# Nanobody replacements against a single-stranded DNA-binding protein

The target is single-stranded DNA-binding protein from Piscirickettsiaceae.

Target sequence: MTTTANNNQANFFNLHLTGLAYVNRMREVKPKKGNPFTSVTLAFLRGSSDDVEYTYVDCIVRGSDALSLLQQWQESISDQQKVLVTAKVGDIFPEAFEHNNKTYASIKGRLLTIDMMKVNGDLVFEAEKLSKTDYFKKQNPTVTLDPQDPELKTREAWLANVGYEQISDFEWKL

Starting nanobody, numbered sequentially like the target: DVQLQASGGGSVQAGGSLRLSCVASQNVFDGLFAGWYRQVPGSQRERVALIIGNSPEYAGSVEGRFTISRDNAKNSIYLQMNNLKPEDSAVYYCRADFYGTYWGQGTQVTVSS

Predicted starting complex, target first:
């Protein structure tokens, strides 16, 4: 299938970290230059199941769905309730910082997605397990077809069948 | 350096009480995780009590008898141990997690029957 989907305008490499993490403090940051942003600290569970340890990742929240979910539960996070997520963080890099004459190691990154959230052990959000069709539609709100694809009509029929509308000769949208 | 100083251990008769204290040299208990662990020689260290955020959790063997608390103004956590049993005898270690894991030196608790 020769389709082109335009679902991401950012030019970031795919250096990602995924895992299960407790959400620590969440705050709005007002930098000297640039727009305000939301940051959150994630304590990712690591090590053996017998003696869990944590890797701290300080994130700028970039995924809009992730931001909305965190904002919905902002009072629980601020109240230091037990908030557990499955998260993906992108563009990660290590950073050492000093505090009270001790050097700490941190990972910095961009929080892209949250796929599951529990608050005090209760599941409050879980991303849908999508069929291949529904996953394609979520990742590709617009589709541009190759005009020289010998299977062009078959691909057009499929897009129409699954709910896309044609907006130009080779562009389709949901 | 982050230093955790545990104290308050000692010898007590079964049914008695002890209160453990753990003082940090800097504010590391204001993080998400702090707790108490114990170890008997020849055994693995086991979790006794945790605070995860504001939520205390206890091992089943101590629930109802032990209470963990945190005082961020004093950079301290505590473990109130009531109705002590001989099987509670161990070295008790405090733990904090703040961009790394920090352990206290331990305080011995001995419960005689």
């Amino acid at each position: 299938m020769t389709t082109t989907a335009n679902n991401n305008q950012a030019n970031f490499f795919n250096l990602h970290l995924t895992g299960l993490a407790y959400v620590n403090r969440m705050r709005e940051v007002k930098p000297k230059k640039g727009n305000p942003f939301t940051s959150v600290t994630l304590a990712f569970l690591r090590g053996s199941s017998d003696d869990v340890e944590y890797t701290y990742v300080d994130c700028i929240v970039r995924g809009s769905d992730a931001l909305s979910l965190l904002q919905q539960w902002q009072e629980s996070i601020s109240d230091q309730q037990k908030v557990l997520v499955t998260a993906k963080v992108g563009d990660i890099f290590p950073e050492a910082f000093e505090h009270n004459n001790k050097t700490y190691a941190s990972i910095k990154g961009r929080l892209l997605t949250i796929d599951m959230m529990k608050v005090n052990g209760d599941l409050v959000f879980e991303a849908e397990k999508l069929s291949k069709t529904d996953y394609f539609k979520k990742q590709n709100p617009t589709v541009t077809l190759d005009p020289q694809d010998p299977e062009l009509k078959t691909r057009e029929a499929w897009l129409a069948n699954v709910g896309y509308e044609q907006i130009s000769d080779f562009e389709w949208k949901l | 350096d982050v230093q955790l100083q545990a104290s308050g251990g000692g010898s007590v008769q079964a049914g008695g009480s002890l209160r453990l204290s753990c003082v940090a040299s800097q504010n590391v208990f204001d993080g998400l995780f702090a707790g108490w662990y114990r170890q008997v020689p020849g055994s693995q260290r086991e979790r006794v009590a945790l605070i995860i955020g504001n939520s205390p959790e206890y091992a089943g063997s101590v629930e109802g008898r032990f209470t963990i608390s945190r005082d961020n103004a004093k950079n301290s956590i505590y473990l109130q141990m009531n109705n002590l049993k001989p099987e509670d005898s161990a070295v008790y270690y405090c733990r904090a997690d703040f961009y790394g894991t920090y352990w206290g030196q331990g305080t011995q608790v001995t419960v005689s029957s």

All structures here are predicted, and the binding outcomes are computed from them rather than measured.

## L to H at position 32, F to Y at position 33

This CDR1 mutant is computed to be strongly unfavorable. In the starting binder, L32 rests against target N24, and F33 against target Y22, A43 and Y54. Both replacements add polarity, which may suit this largely aromatic patch poorly, but no reliable binding pose emerges to show why. The starting design stays.

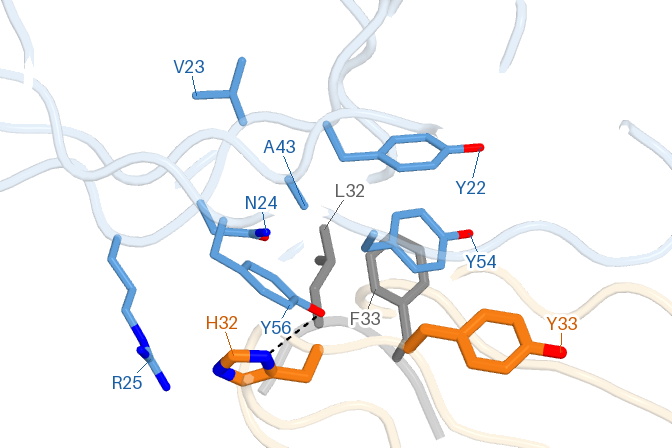
L to H at position 32 and F to Y at position 33 near target Y22, N24 and Y54, with old side chains gray, new ones orange and target residues blue. Throughout, dashed lines are the polar contacts of just the one model drawn; a bond that most other predictions lack is treated as absent in the text.

## F to M at position 33, G to E at position 100

Together these replacements are computed to be favorable, and both are carried forward. In CDR3, binder G100 only grazes target Y56, whereas E100 forms a salt bridge with target K102, a plausible source of the gain. Binder M33 keeps only the Y54 contact, while neighboring L32 now covers target Y22, A43 and Y54. Binder Q26 loses its hydrogen bond to target Y104.

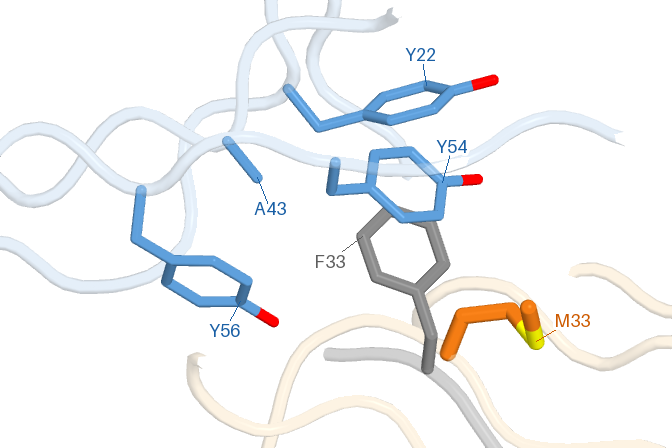
F to M at position 33, with target Y22, A43 and Y54.

## L to Y at position 32, I to D at position 52

The pair is computed to be strongly unfavorable and is discarded. Binder L32 and CDR2 residue I52 both lie against target Y22, with I52 also touching target K82. Aspartate might pair with that lysine, but it gives up hydrophobic surface. The mutant cannot be placed with confidence, so either replacement could be responsible.

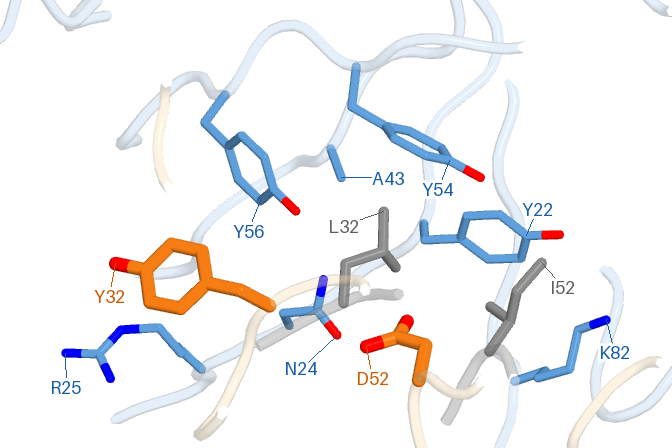
L to Y at position 32 and I to D at position 52, with target Y22, Y54 and K82.

## F to V at position 98, Y to H at position 99

Against the best design so far, this CDR3 mutant is computed to be highly unfavorable, with no dependable pose. Binder F98 leans on target Y104. Binder Y99 lies against target Y56, D58, F97, Y104 and S106 and hydrogen-bonds to D58. Smaller side chains probably cover this aromatic surface less well.

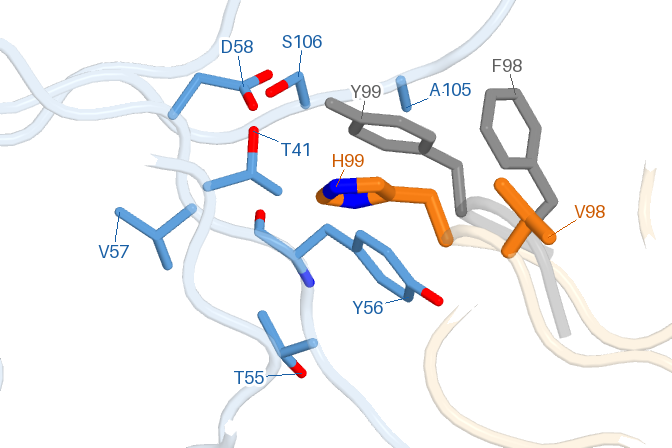
F to V at position 98 and Y to H at position 99, overlaid on the earlier pose near target Y56, D58 and S106.

## Y to P at position 99, Y to S at position 102

Replacing both CDR3 tyrosines is computed to be very unfavorable, and the binder's placement becomes uncertain. Proline offers neither the aromatic ring of binder Y99 nor its hydroxyl for target D58. Serine is probably too short to lie along target K102 as binder Y102 does.

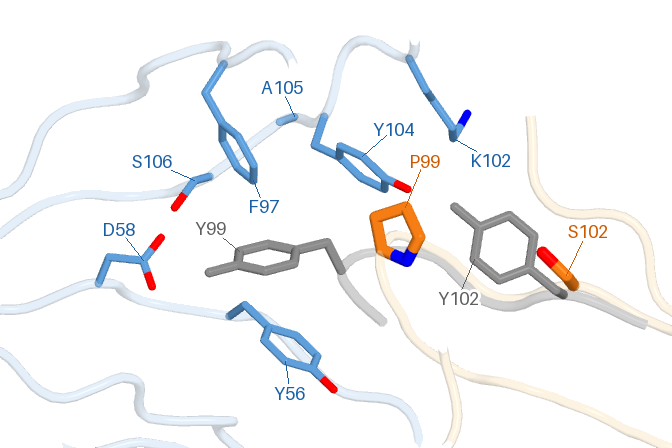
Y to P at position 99 and Y to S at position 102, overlaid on the earlier pose near target D58, F97 and K102.

## G to S at position 53, S to P at position 55

This CDR2 mutant is computed to be strongly unfavorable. Binder G53 scarcely reaches target Q80, and S55 sits against target K82. Proline may distort the loop, but without a trustworthy pose the contacts cannot explain the result.

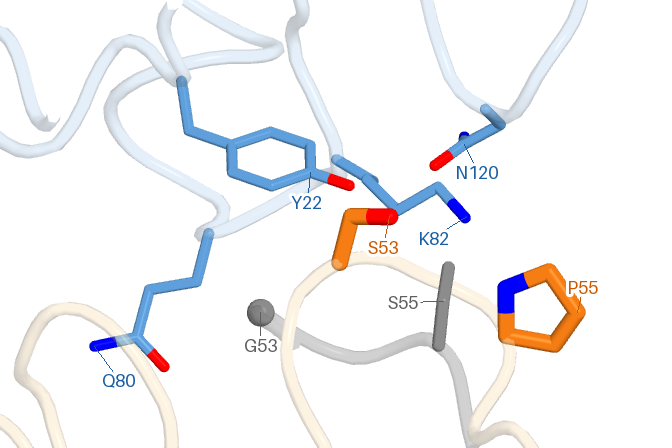
G to S at position 53 and S to P at position 55, overlaid on the earlier pose near target Q80 and K82.

## G to F at position 31, L to F at position 32

Adding these CDR1 rings is computed to be favorable, and the mutant becomes the best design so far. Where binder G31 hardly meets target N24, F31 makes a backbone hydrogen bond to it and lies against target R25 and Y56. Binder F32 keeps leucine's contacts and adds Y56, so both rings plausibly help cover the tyrosine-rich surface.

Binder D97 also shifts, trading its target Y54 contact and backbone bond to Y56 for packing and a side-chain hydrogen bond with Y56. Binder E100 gains contact with target Y104.

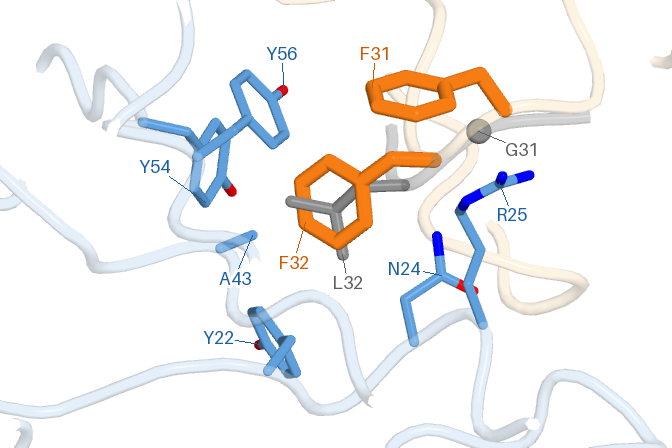
G to F at position 31 and L to F at position 32, with target N24, R25, Y54 and Y56.

## Y to F at position 99, T to S at position 101

These conservative replacements are computed to be unfavorable and are dropped. Binder F99 still packs among the target's rings but lacks the hydroxyl that bonds to target D58. Binder S101 gains a hydrogen bond to target E53, which T101 only brushes, yet binder D97 now lies near that same acid. The lost bond and the charge repulsion may both contribute.

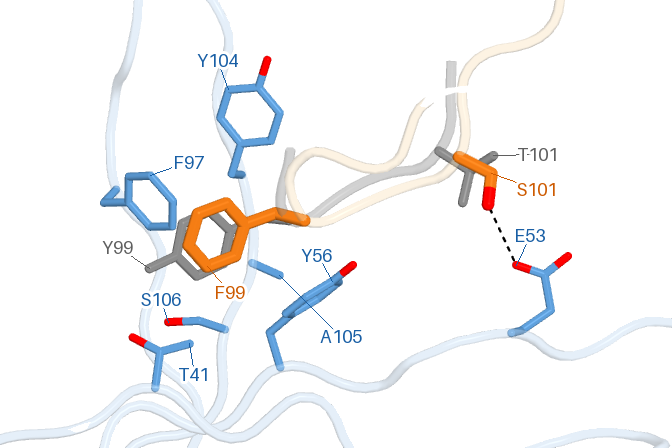
Y to F at position 99 and T to S at position 101, with target E53, Y56 and F97.

## F to L at position 32, I to L at position 52

The double leucine mutant is computed to be unfavorable. Binder L32 loses target Y22, while L52 keeps isoleucine's Y22 contact and adds target K82. Binder S55 loses K82, and D97 loses its hydrogen bond and packing with target Y56. These losses appear to outweigh the gain, so F32 and I52 stay.

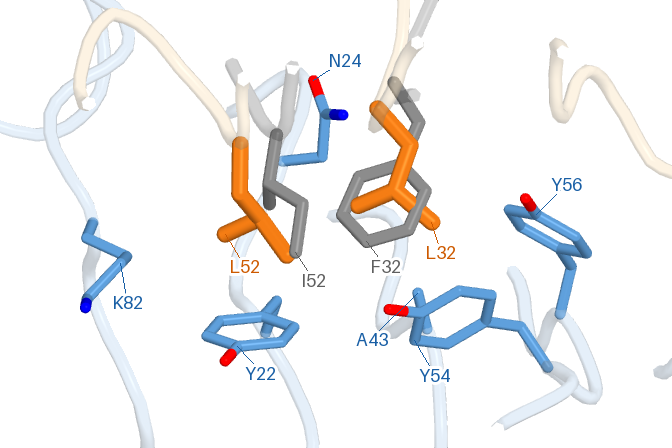
F to L at position 32 and I to L at position 52, with target Y22, Y56 and K82.

## Y to N at position 99, Y to T at position 102

Here the outcome is computed to be strongly unfavorable, and no convincing complex forms. In the best design so far, binder Y102 hydrogen-bonds to target K102 and Y104, and Y99 to target D58. The replacements are polar but much shorter, and asparagine probably cannot reproduce Y99's packing.

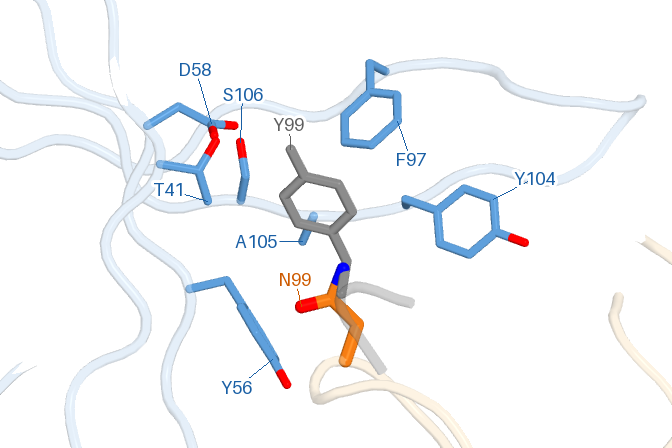
Y to N at position 99, overlaid on the earlier pose near target Y56, D58 and F97.

## F to L at position 32, E to K at position 57

This combination is computed to be highly unfavorable. Binder L32 touches the same residues as F32, but K57 in CDR2 makes no stable contact where E57 forms a salt bridge with target K82. Binder D97 moves from target Y56 to Y54, and E100 loses target Y104. The charge reversal is a likely cause, though it is not tested alone.

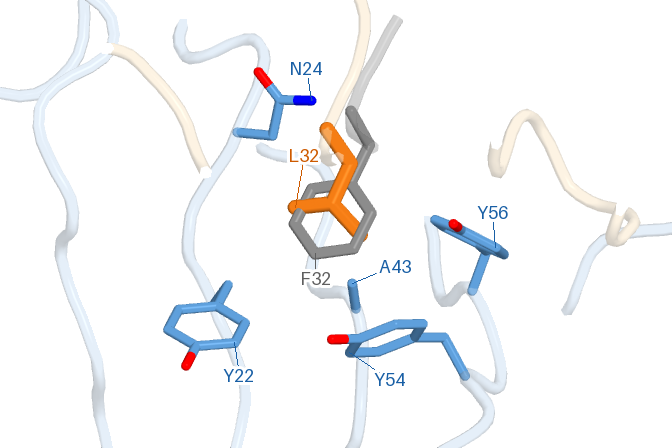
F to L at position 32, with target Y22, A43, Y54 and Y56.

## F to L at position 32, F to W at position 98

Computed to be very unfavorable, this mutant has no reliable pose. Binder F98 sits against target H99 and Y104, where tryptophan may fit poorly. Leucine at binder position 32 permits a pose in other mutants, which casts suspicion on W98 without isolating it.

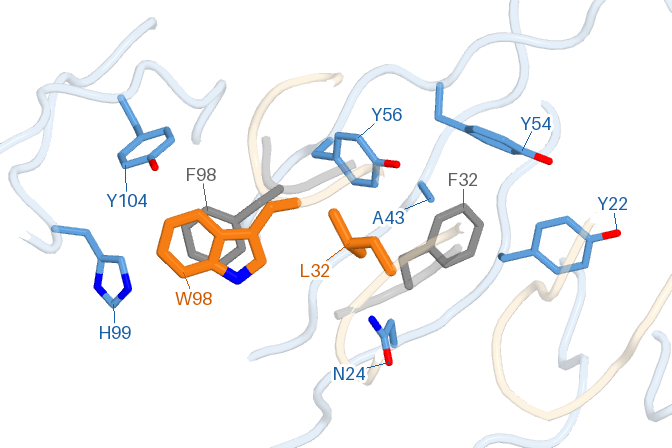
F to L at position 32 and F to W at position 98, overlaid on the earlier pose near target Y54, H99 and Y104.

## Y to F at position 99, Y to V at position 102

Removing both hydroxyls is computed to be strongly unfavorable. Neither new side chain can make the binder tyrosines' hydrogen bonds to target D58, K102 and Y104. The pose is now uncertain, unlike in the earlier F99 mutant, so V102 may add to the damage.

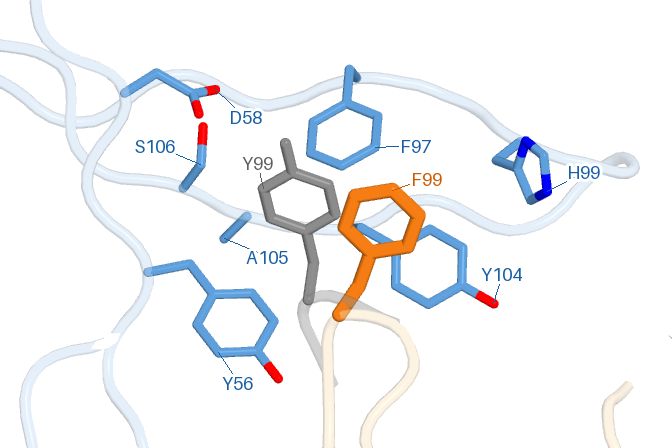
Y to F at position 99, with target Y56, D58 and F97.

## G to Y at position 53, Y to L at position 102

This mutant is computed to be about neutral and is not kept. Unlike glycine, binder Y53 packs against target N24 and Q80 and hydrogen-bonds to N24 and the V23 backbone. However, binder L102 gives up tyrosine's hydrogen bonds and only grazes target K102. Binder N54 loses its backbone bond with target Q80, and D97 its packing on target Y56. Gains and losses seem to cancel.

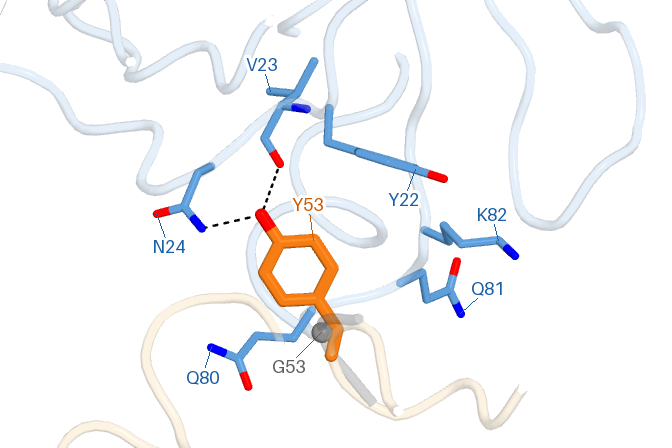
G to Y at position 53, with target V23, N24 and Q80.

## G to L at position 53, Y to L at position 102

These replacements are computed to be favorable, and both are kept. Binder L53 nestles among target Y22, N24, Q80 and K82, while L102 again hardly touches target K102. Only position 53 differs from the previous mutant, so leucine is preferred to tyrosine there, perhaps because it fills the space while preserving binder N54's backbone bond to Q80.

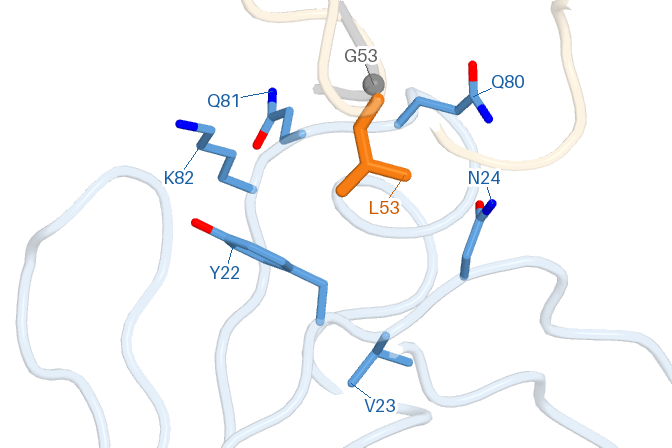
G to L at position 53, with target Y22, N24, Q80 and K82.

## What the predictions favor

The best design overall carries F31, F32, M33, L53, E100 and L102, and is computed to be far more favorable than the start, with a confidently modelled interface.

Final sequence: DVQLQASGGGSVQAGGSLRLSCVASQNVFDFFMAGWYRQVPGSQRERVALIILNSPEYAGSVEGRFTISRDNAKNSIYLQMNNLKPEDSAVYYCRADFYETLWGQGTQVTVSS

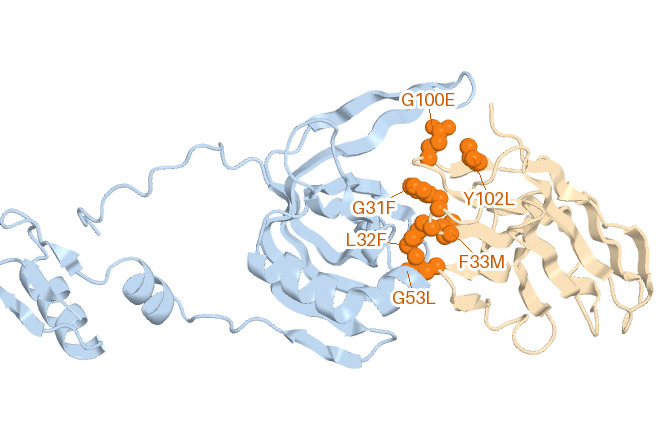
The final complex, with the target pale blue, the binder pale orange and side chains that differ from the start as orange spheres.

The predictions favor hydrophobic cover for the target's tyrosines. Phenylalanines at binder positions 31 and 32 together cover target Y22, Y54 and Y56, and binder F98 meets target H99 and Y104. Binder position 99 favors tyrosine, whose ring meets target Y56 and F97 while its hydroxyl bonds to target D58 and, in the final design, R25. In CDR2, aliphatic I52 and L53 suit the surface around target K82, with binder N54 bonding to the backbone of target D79 and Q80.

Complementary charges complete the modelled interface: binder E57 with target K82, binder E100 with target K102, and binder R95 with target E53.

The predictions disfavor mutants that replace binder F98 or Y99, put polar groups at binder positions 32 or 52, add proline at 55 or reverse the charge at 57. Because every mutant carries two replacements, these preferences are firmer for the pairs than for any single residue.